Biochemist: The target is a tyrosine specific protein phosphatases domain-containing protein from Azospirillaceae.

Target sequence: MSHRISPSPYRPQPRGSLPITLGGYSYEVTGGPYRGIPDGFVGVKMAAEIDMPCTVDIPICDYGTPTATDLRRGLVSAINCIIDGKPVYVGCMAGIGRTGLFLAALAKVAGEADPVAYVRRYYYPGAVETRAQHEFVQTLPVGDIQQALARALWLRRWFGWCPLISKRLVVAGL

Starting minibinder: MSPASQARFRREVRRERREYERFMRKFRYYYRRGGGRDNPRARRLYRRQQAKAERFADRFERNL

Structure prediction before any mutation:
């Protein structure tokens, strides 16, 4: 069992934010060192070495890549939080490599033709540290996630008033 | 989607929303009489309305 992170007299600052458009709606996702997660944010933790609470846990080693299956599950979970209007923070140790990988995958779902360039432009110029991380994003299949997202947003537009079918109004069925 | 299809779609959704509102009034009545969500009449109403909403959503998706 990993130990709790020891208290520190200072908290690292978030590294940046990524503007993202999903189904015509504008959102913002914040990233940085996971220890810098603001109170009340949904945490996407990309760091096996950090023992902190999170909503989405994608535990990979520094400079590593996840499996496509793990990353896709994390994307779906994070996207559901985003479209629910929750503030989302993606973090690893430094908020650069593994965080950049996740943010680029999210940009790919949003339809960006060059997701890594997008994240480097709007989030942080050094994001996505290794060639393996870059190639992971390039080859990650997201078409089914895009279709499930479009379906969920369309259903929310017309049935968002109905709590009886709330489980249908999420990105699912992958 | 054609304008005629959108208009029909909106009418159908408004009808389902009114049905939901009628359901909620009956549900609250039985809910308040006792047992809350365990009141047998409230539970039956909820299950019935949920199944109806699911069937409407299914039909709706097929016509995308």
């Amino acid at each position: 069992m990993s130990h709790r992170i020891s208290p520190s007299p200072y908290r690292p600052q978030p590294r940046g934010s990524l503007p993202i458009t999903l189904g015509g709606y504008s959102y913002e996702v914040t990233g940085g060192p996971y220890r810098g997660i603001p109170d009340g944010f949904v945490g996407v933790k990309m760091a096996a070495e950090i023992d902190m609470p999170c909503t989405v846990d994608i535990p990979i080693c520094d400079y590593g890549t996840p499996t496509a299956t793990d990353l896709r599950r994390g994307l779906v979970s994070a996207i559901n939080c985003i479209i629910d209007g929750k503030p989302v923070y993606v973090g690893c140790m430094a908020g650069i490599g593994r965080t950049g990988l996740f943010l680029a995958a999210l940009a790919k779902v949003a339809g960006e033709a060059d997701p890594v360039a997008y994240v480097r432009r709007y989030y942080y110029p050094g994001a996505v540290e290794t060639r393996a991380q870059h190639e992971f994003v390039q080859t990650l299949p997201v078409g089914d996630i895009q279709q499930a997202l479009a379906r969920a947003l369309w259903l929310r537009r017309w049935f968002g008033w109905c709590p009886l079918i709330s489980k249908r109004l999420v990105v699912a069925g992958l | 989607m054609s304008p005629a299809s959108q208009a029909r779609f909106r009418r159908e959704v408004r009808r389902e929303r009114r049905e939901y509102e009628r359901f909620m009034r009956k549900f609250r009545y039985y809910y308040r009489r006792g047992g809350g969500r365990d009141n047998p009449r409230a539970r039956r109403l909820y299950r019935r309305q949920q199944a109806k909403a699911e069937r409407f959503a299914d039909r709706f998706e097929r016509n995308l």

Structural biologist: Every structure and outcome here is computed, so each verdict reflects a prediction rather than a measurement.

Biochemist: What does Gln50Asp do to the starting binder?

Structural biologist: It is predicted to be harmful. Gln50, in the binder's second helix, rests against target Leu164 and hydrogen-bonds to its backbone. The variant has no reliable pose, but aspartate is shorter and lacks the donor amide, so it probably cannot keep that bond.

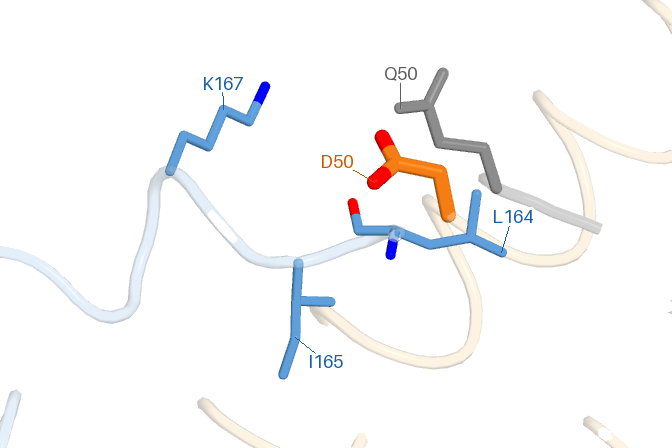
Gln50Asp near target Leu164, Ile165 and Lys167, with the old side chain gray, the new one orange and target residues blue. Throughout, dashed lines are the polar contacts of just the one model drawn; a bond that most other predictions lack is treated as absent in the text.

Biochemist: And Tyr46Ala, one turn away?

Structural biologist: This is also predicted to be harmful. Tyr46 lies against target Leu164, and alanine presumably leaves that hydrophobic side chain less covered, though the variant cannot be placed with confidence.

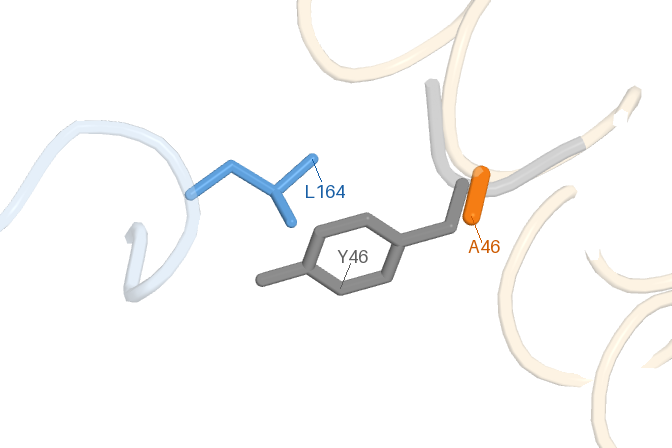
Tyr46Ala beside target Leu164.

Biochemist: What about Asp58Glu with Glu61Gln?

Structural biologist: The prediction is harmful. Both original residues form salt bridges with target Arg168, and Glu61 also pairs with Arg151 and touches Leu155. Losing a charge may matter, but the new pose is uncertain and neither mutation is isolated.

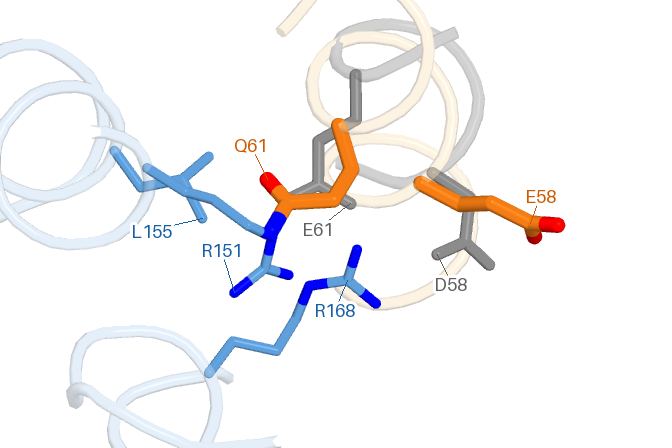
Asp58Glu and Glu61Gln laid onto the earlier pose, with target Arg151, Leu155 and Arg168.

Biochemist: How does Arg10Leu with Asp58Tyr fare?

Structural biologist: Together they are predicted to be harmful, so the starting design remains the current lead. Arg10, in the first helix, leans on target Trp158, and tyrosine removes the charge that Asp58 offers target Arg168. Either could be responsible, and no dependable pose emerges.

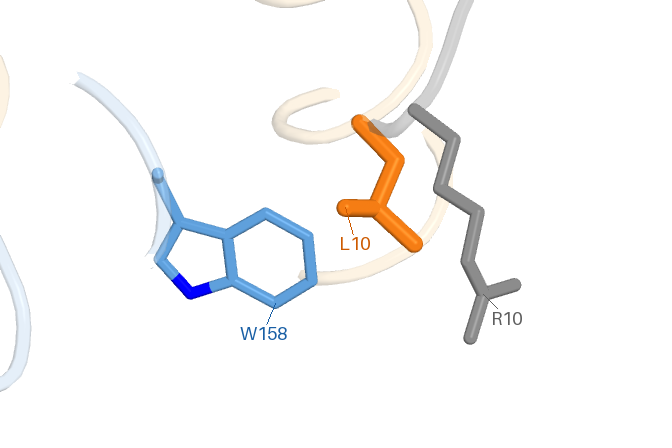
Arg10Leu beside target Trp158.

Biochemist: And Phe9Ile with Glu16Phe, both in the first helix?

Structural biologist: This variant is predicted to be helpful and becomes the current lead. Ile9 keeps the contact Phe9 makes with target Trp158. Glu16 only grazes target Trp161, whereas Phe16 packs against it. An aromatic ring plausibly suits that indole better than a carboxylate, although this pair alone cannot assign the credit.

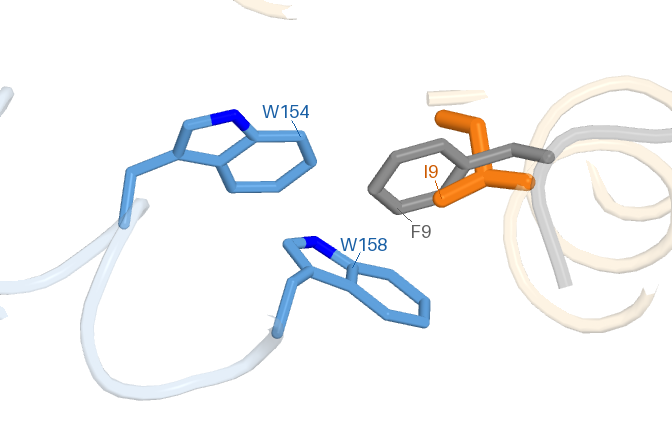
Phe9Ile with target Trp154 and Trp158.

Biochemist: What does Glu61Asn do on that background?

Structural biologist: It is predicted to be very harmful. Glu61 bridges to target Arg151 and Arg168 and touches Leu155. Short, neutral asparagine cannot form salt bridges, a likely explanation even though the variant's placement is unresolved.

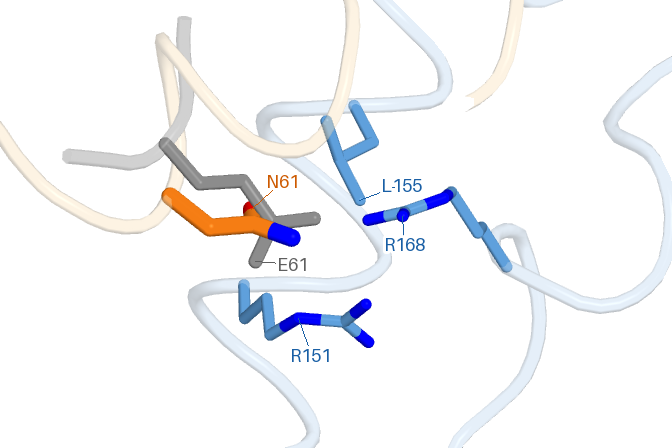
Glu61Asn laid onto the earlier pose, with target Arg151, Leu155 and Arg168.

Biochemist: Suppose Asp58Tyr comes with Phe60Thr?

Structural biologist: That combination is harmful in the prediction. Tyr58 hardly reaches target Arg168, and the salt bridge is gone. Phe60 spans target Trp154, Trp158 and Phe159, while the smaller threonine keeps only Trp154. Both charge pairing and aromatic packing suffer, so either may account for the decline.

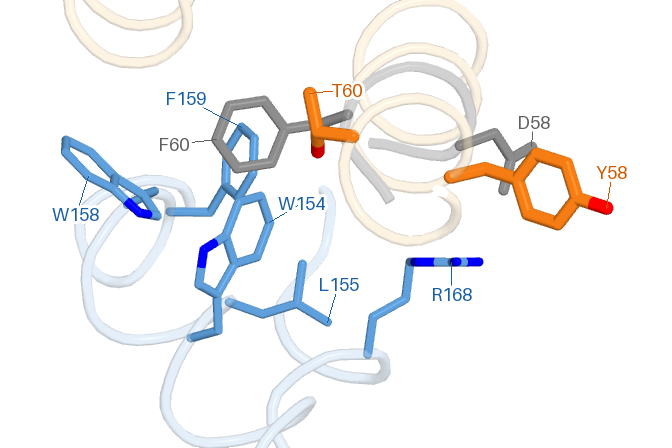
Asp58Tyr and Phe60Thr with target Trp154, Trp158, Phe159 and Arg168.

Biochemist: What happens with Tyr20Phe?

Structural biologist: It is predicted to be harmful. Either ring, projecting from the first helix, meets target Trp161, Pro163 and Leu164. The contacts do not explain why the hydroxyl matters.

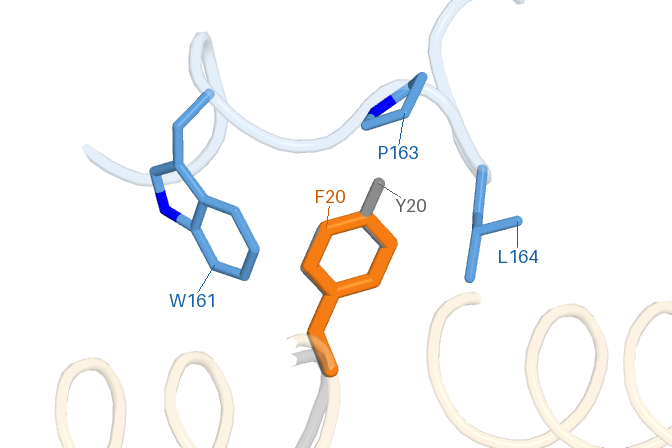
Tyr20Phe with target Trp161, Pro163 and Leu164.

Biochemist: And Phe56Leu, in the second helix?

Structural biologist: This mutation is predicted to be very helpful and joins the current lead. Both side chains contact target Phe159, but their neighbors shift. Binder Phe60 trades packing against target Trp154 for a backbone hydrogen bond, and binder Leu64 reaches target Arg151. Meanwhile, binder Ala57 leaves target Arg168, and Glu61 loses its bridge to Arg151. Perhaps the smaller leucine lets the helix settle more comfortably.

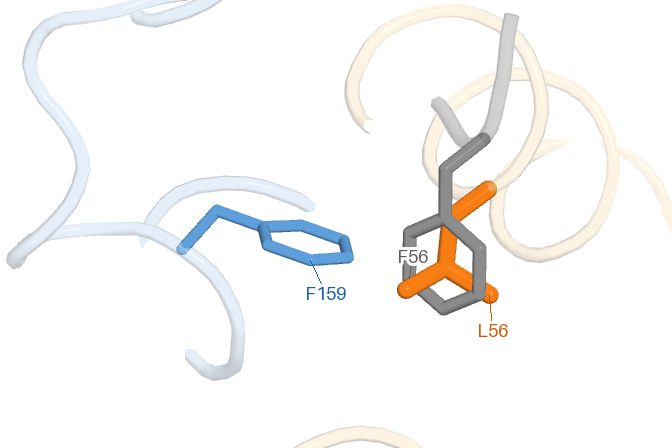
Phe56Leu beside target Phe159.

Biochemist: What about Glu61Lys?

Structural biologist: The predicted effect is very harmful. Glu61 touches target Leu155 and pairs with Arg168. Lysine instead lies against Arg151 and puts a positive charge near Arg168, probably turning attraction into repulsion. Binder Phe60 also loses its hydrogen bond and its contact with target Trp158.

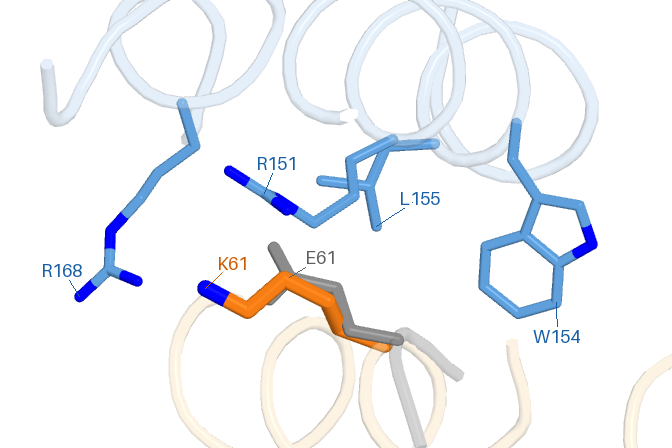
Glu61Lys with target Arg151, Leu155 and Arg168.

Biochemist: How does Gln50Asp behave in the current lead?

Structural biologist: Here it is predicted to be very harmful. Aspartate loses glutamine's hydrogen bond to the backbone of target Leu164 and scarcely touches that residue. Binder Phe23 also leaves Leu164, and binder Glu54 leaves target Ile165, suggesting that Gln50 helps seat this target loop.

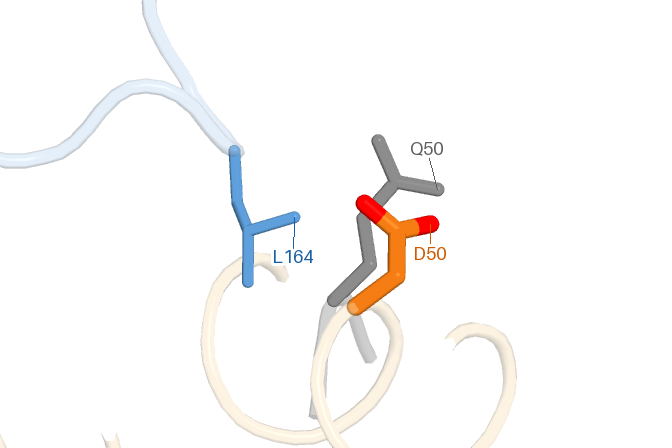
Gln50Asp beside target Leu164.

Biochemist: And Ala57Leu together with Asp58Arg?

Structural biologist: Very harmful, by the prediction. Leu57 presses against target Leu155, Phe159, Ile165 and Arg168, which alanine only brushes. Arg58 gives up the salt bridge to Arg168 and finds no stable partner. Charge reversal, crowding or both could be at fault, so added contact is no guarantee of improvement.

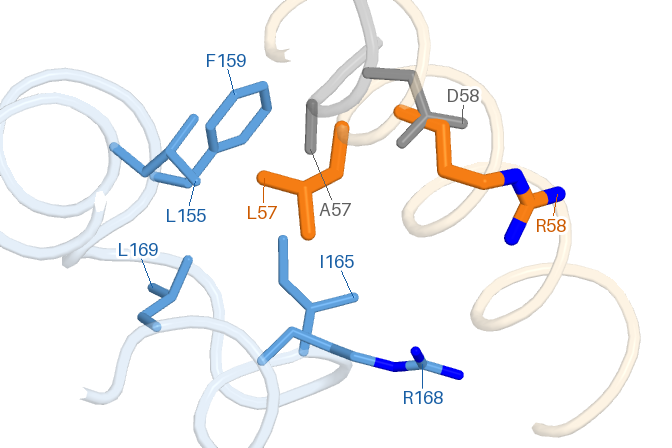
Ala57Leu and Asp58Arg with target Leu155, Phe159, Ile165 and Arg168.

Biochemist: What does Ile9Phe, a return to the starting residue, do?

Structural biologist: It is predicted to be helpful, and the current lead now carries it. Isoleucine contacts target Trp158, while the larger ring reaches Trp154 too. Binder Val13 gains contact with target Trp161, and Glu61 recovers its bridge to target Arg151. This suggests that Glu16Phe drives the earlier paired gain, although the background now differs.

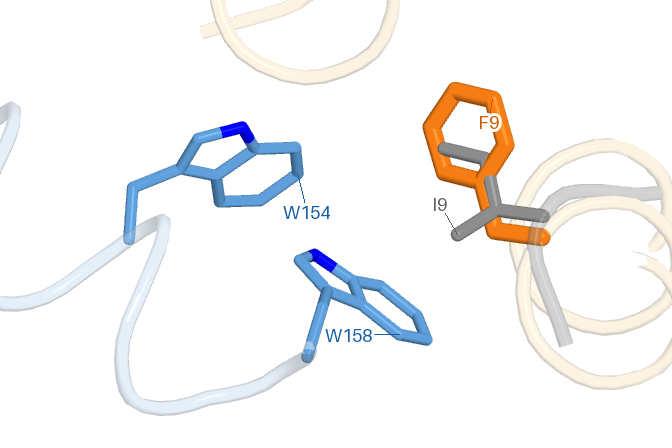
Ile9Phe with target Trp154 and Trp158.

Biochemist: What about Gln6Leu, early in the first helix?

Structural biologist: It is predicted to be harmless but brings no gain, so it is not kept. Glutamine skims target Arg157 and Trp158, and leucine packs against Trp158. That tryptophan may already be adequately covered.

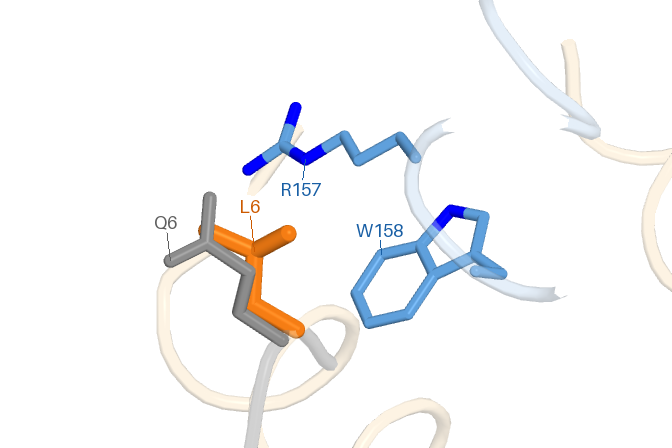
Gln6Leu with target Arg157 and Trp158.

Biochemist: And Glu54Asp, in the second helix?

Structural biologist: The prediction is essentially unchanged, making this harmless, and Glu54 stays. Glutamate lies against target Ile165 and Arg168 and forms a salt bridge with the latter. Shorter aspartate loses the packing but keeps the bridge and adds a backbone hydrogen bond to Arg168, which may compensate.

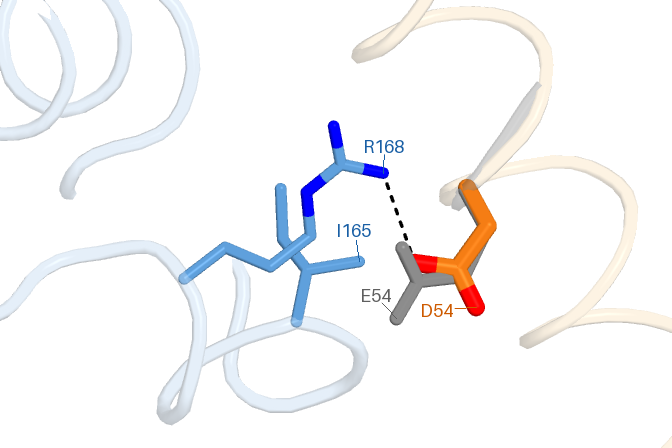
Glu54Asp with target Ile165 and Arg168.

Biochemist: How does Phe16Met compare?

Structural biologist: It comes out as harmless, level with the current lead in the prediction, and is not adopted. Both residues rest on target Trp161, suggesting that a sizeable hydrophobic side chain suffices without being aromatic.

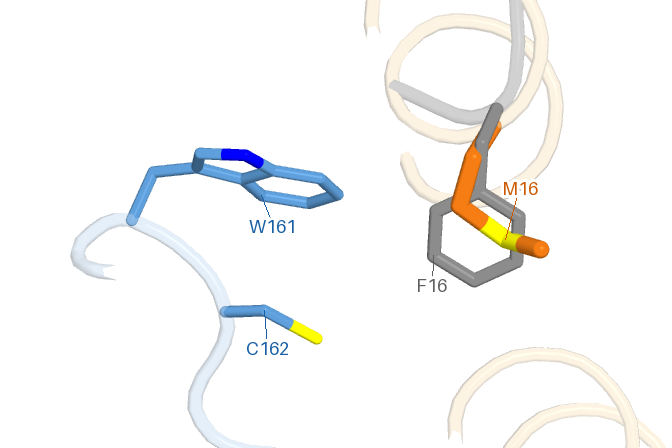
Phe16Met with target Trp161 and Cys162.

Biochemist: What happens with Glu54Asn?

Structural biologist: This too is predicted to be harmless, with no benefit, so the current lead stands. Asparagine replaces glutamate's packing and salt bridge with hydrogen bonds to target Arg168. A negative charge therefore seems optional here.

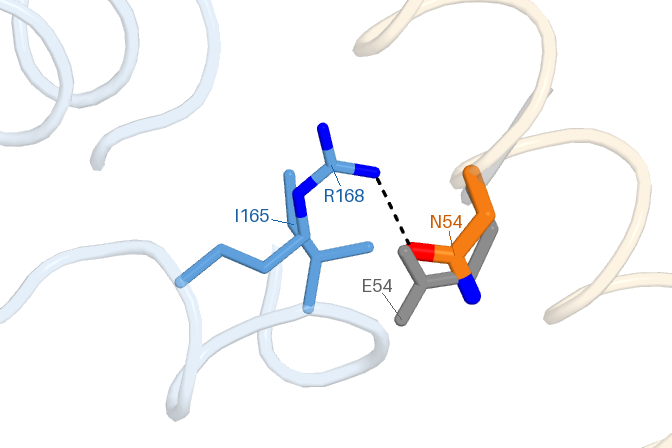
Glu54Asn with target Ile165 and Arg168.

Biochemist: And Phe60Met?

Structural biologist: That is predicted to be very harmful. Methionine still meets target Trp158 and Phe159, but packs against Trp154 in place of the backbone hydrogen bond. On the binder's other helix, Phe9 loses Trp154, and Val13 loses target Phe159 and Trp161. The rigid ring may organize packing across both helices.

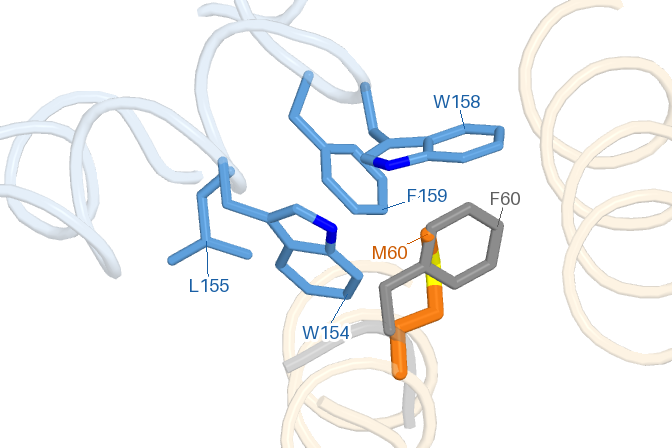
Phe60Met with target Trp154, Leu155, Trp158 and Phe159.

Biochemist: What about Gln6Val with Glu61Arg?

Structural biologist: The pair is predicted to be very harmful. Val6, like glutamine, only skims target Trp158. Arg61 touches target Leu155 but forfeits the salt bridges to Arg151 and Arg168. The other mutations of Glu61 make this the likelier cause, though it is not isolated here.

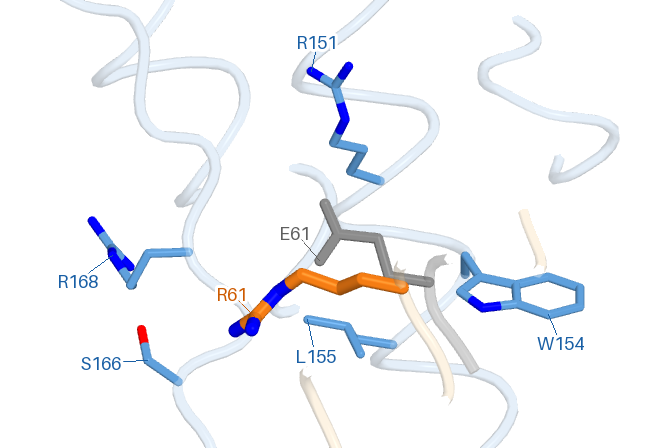
Glu61Arg with target Arg151, Leu155 and Arg168.

Biochemist: Which design is best overall?

Structural biologist: The one carrying Glu16Phe and Phe56Leu, with Phe9 restored. It is predicted to be far better than the start, and its interface is modelled with confidence.

Its sequence is: MSPASQARFRREVRRFRREYERFMRKFRYYYRRGGGRDNPRARRLYRRQQAKAERLADRFERNL

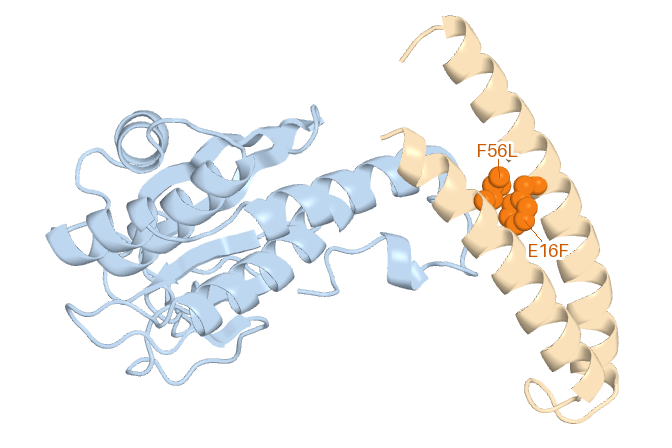
The final complex, with the target pale blue, the binder pale orange and side chains that differ from the start as orange spheres.

Biochemist: So what does this target want from a binder?

Structural biologist: The predictions favor well-fitted hydrophobic cover for target Trp154, Trp158, Phe159 and Trp161. On the binder, that means phenylalanine at 9 and 60, leucine at 56, and phenylalanine or methionine at 16. Around target Leu164, they favor binder Tyr20, Tyr46 and the hydrogen-bonding Gln50.

Facing the target's arginines, especially Arg168, they favor Glu61 and probably Asp58, which only ever changes alongside another residue. Binder position 54 accepts glutamate, aspartate or asparagine. They disfavor neutral or positive replacements for Glu61, aspartate at 50, removing the ring at 46 or 60, and dropping the hydroxyl of Tyr20.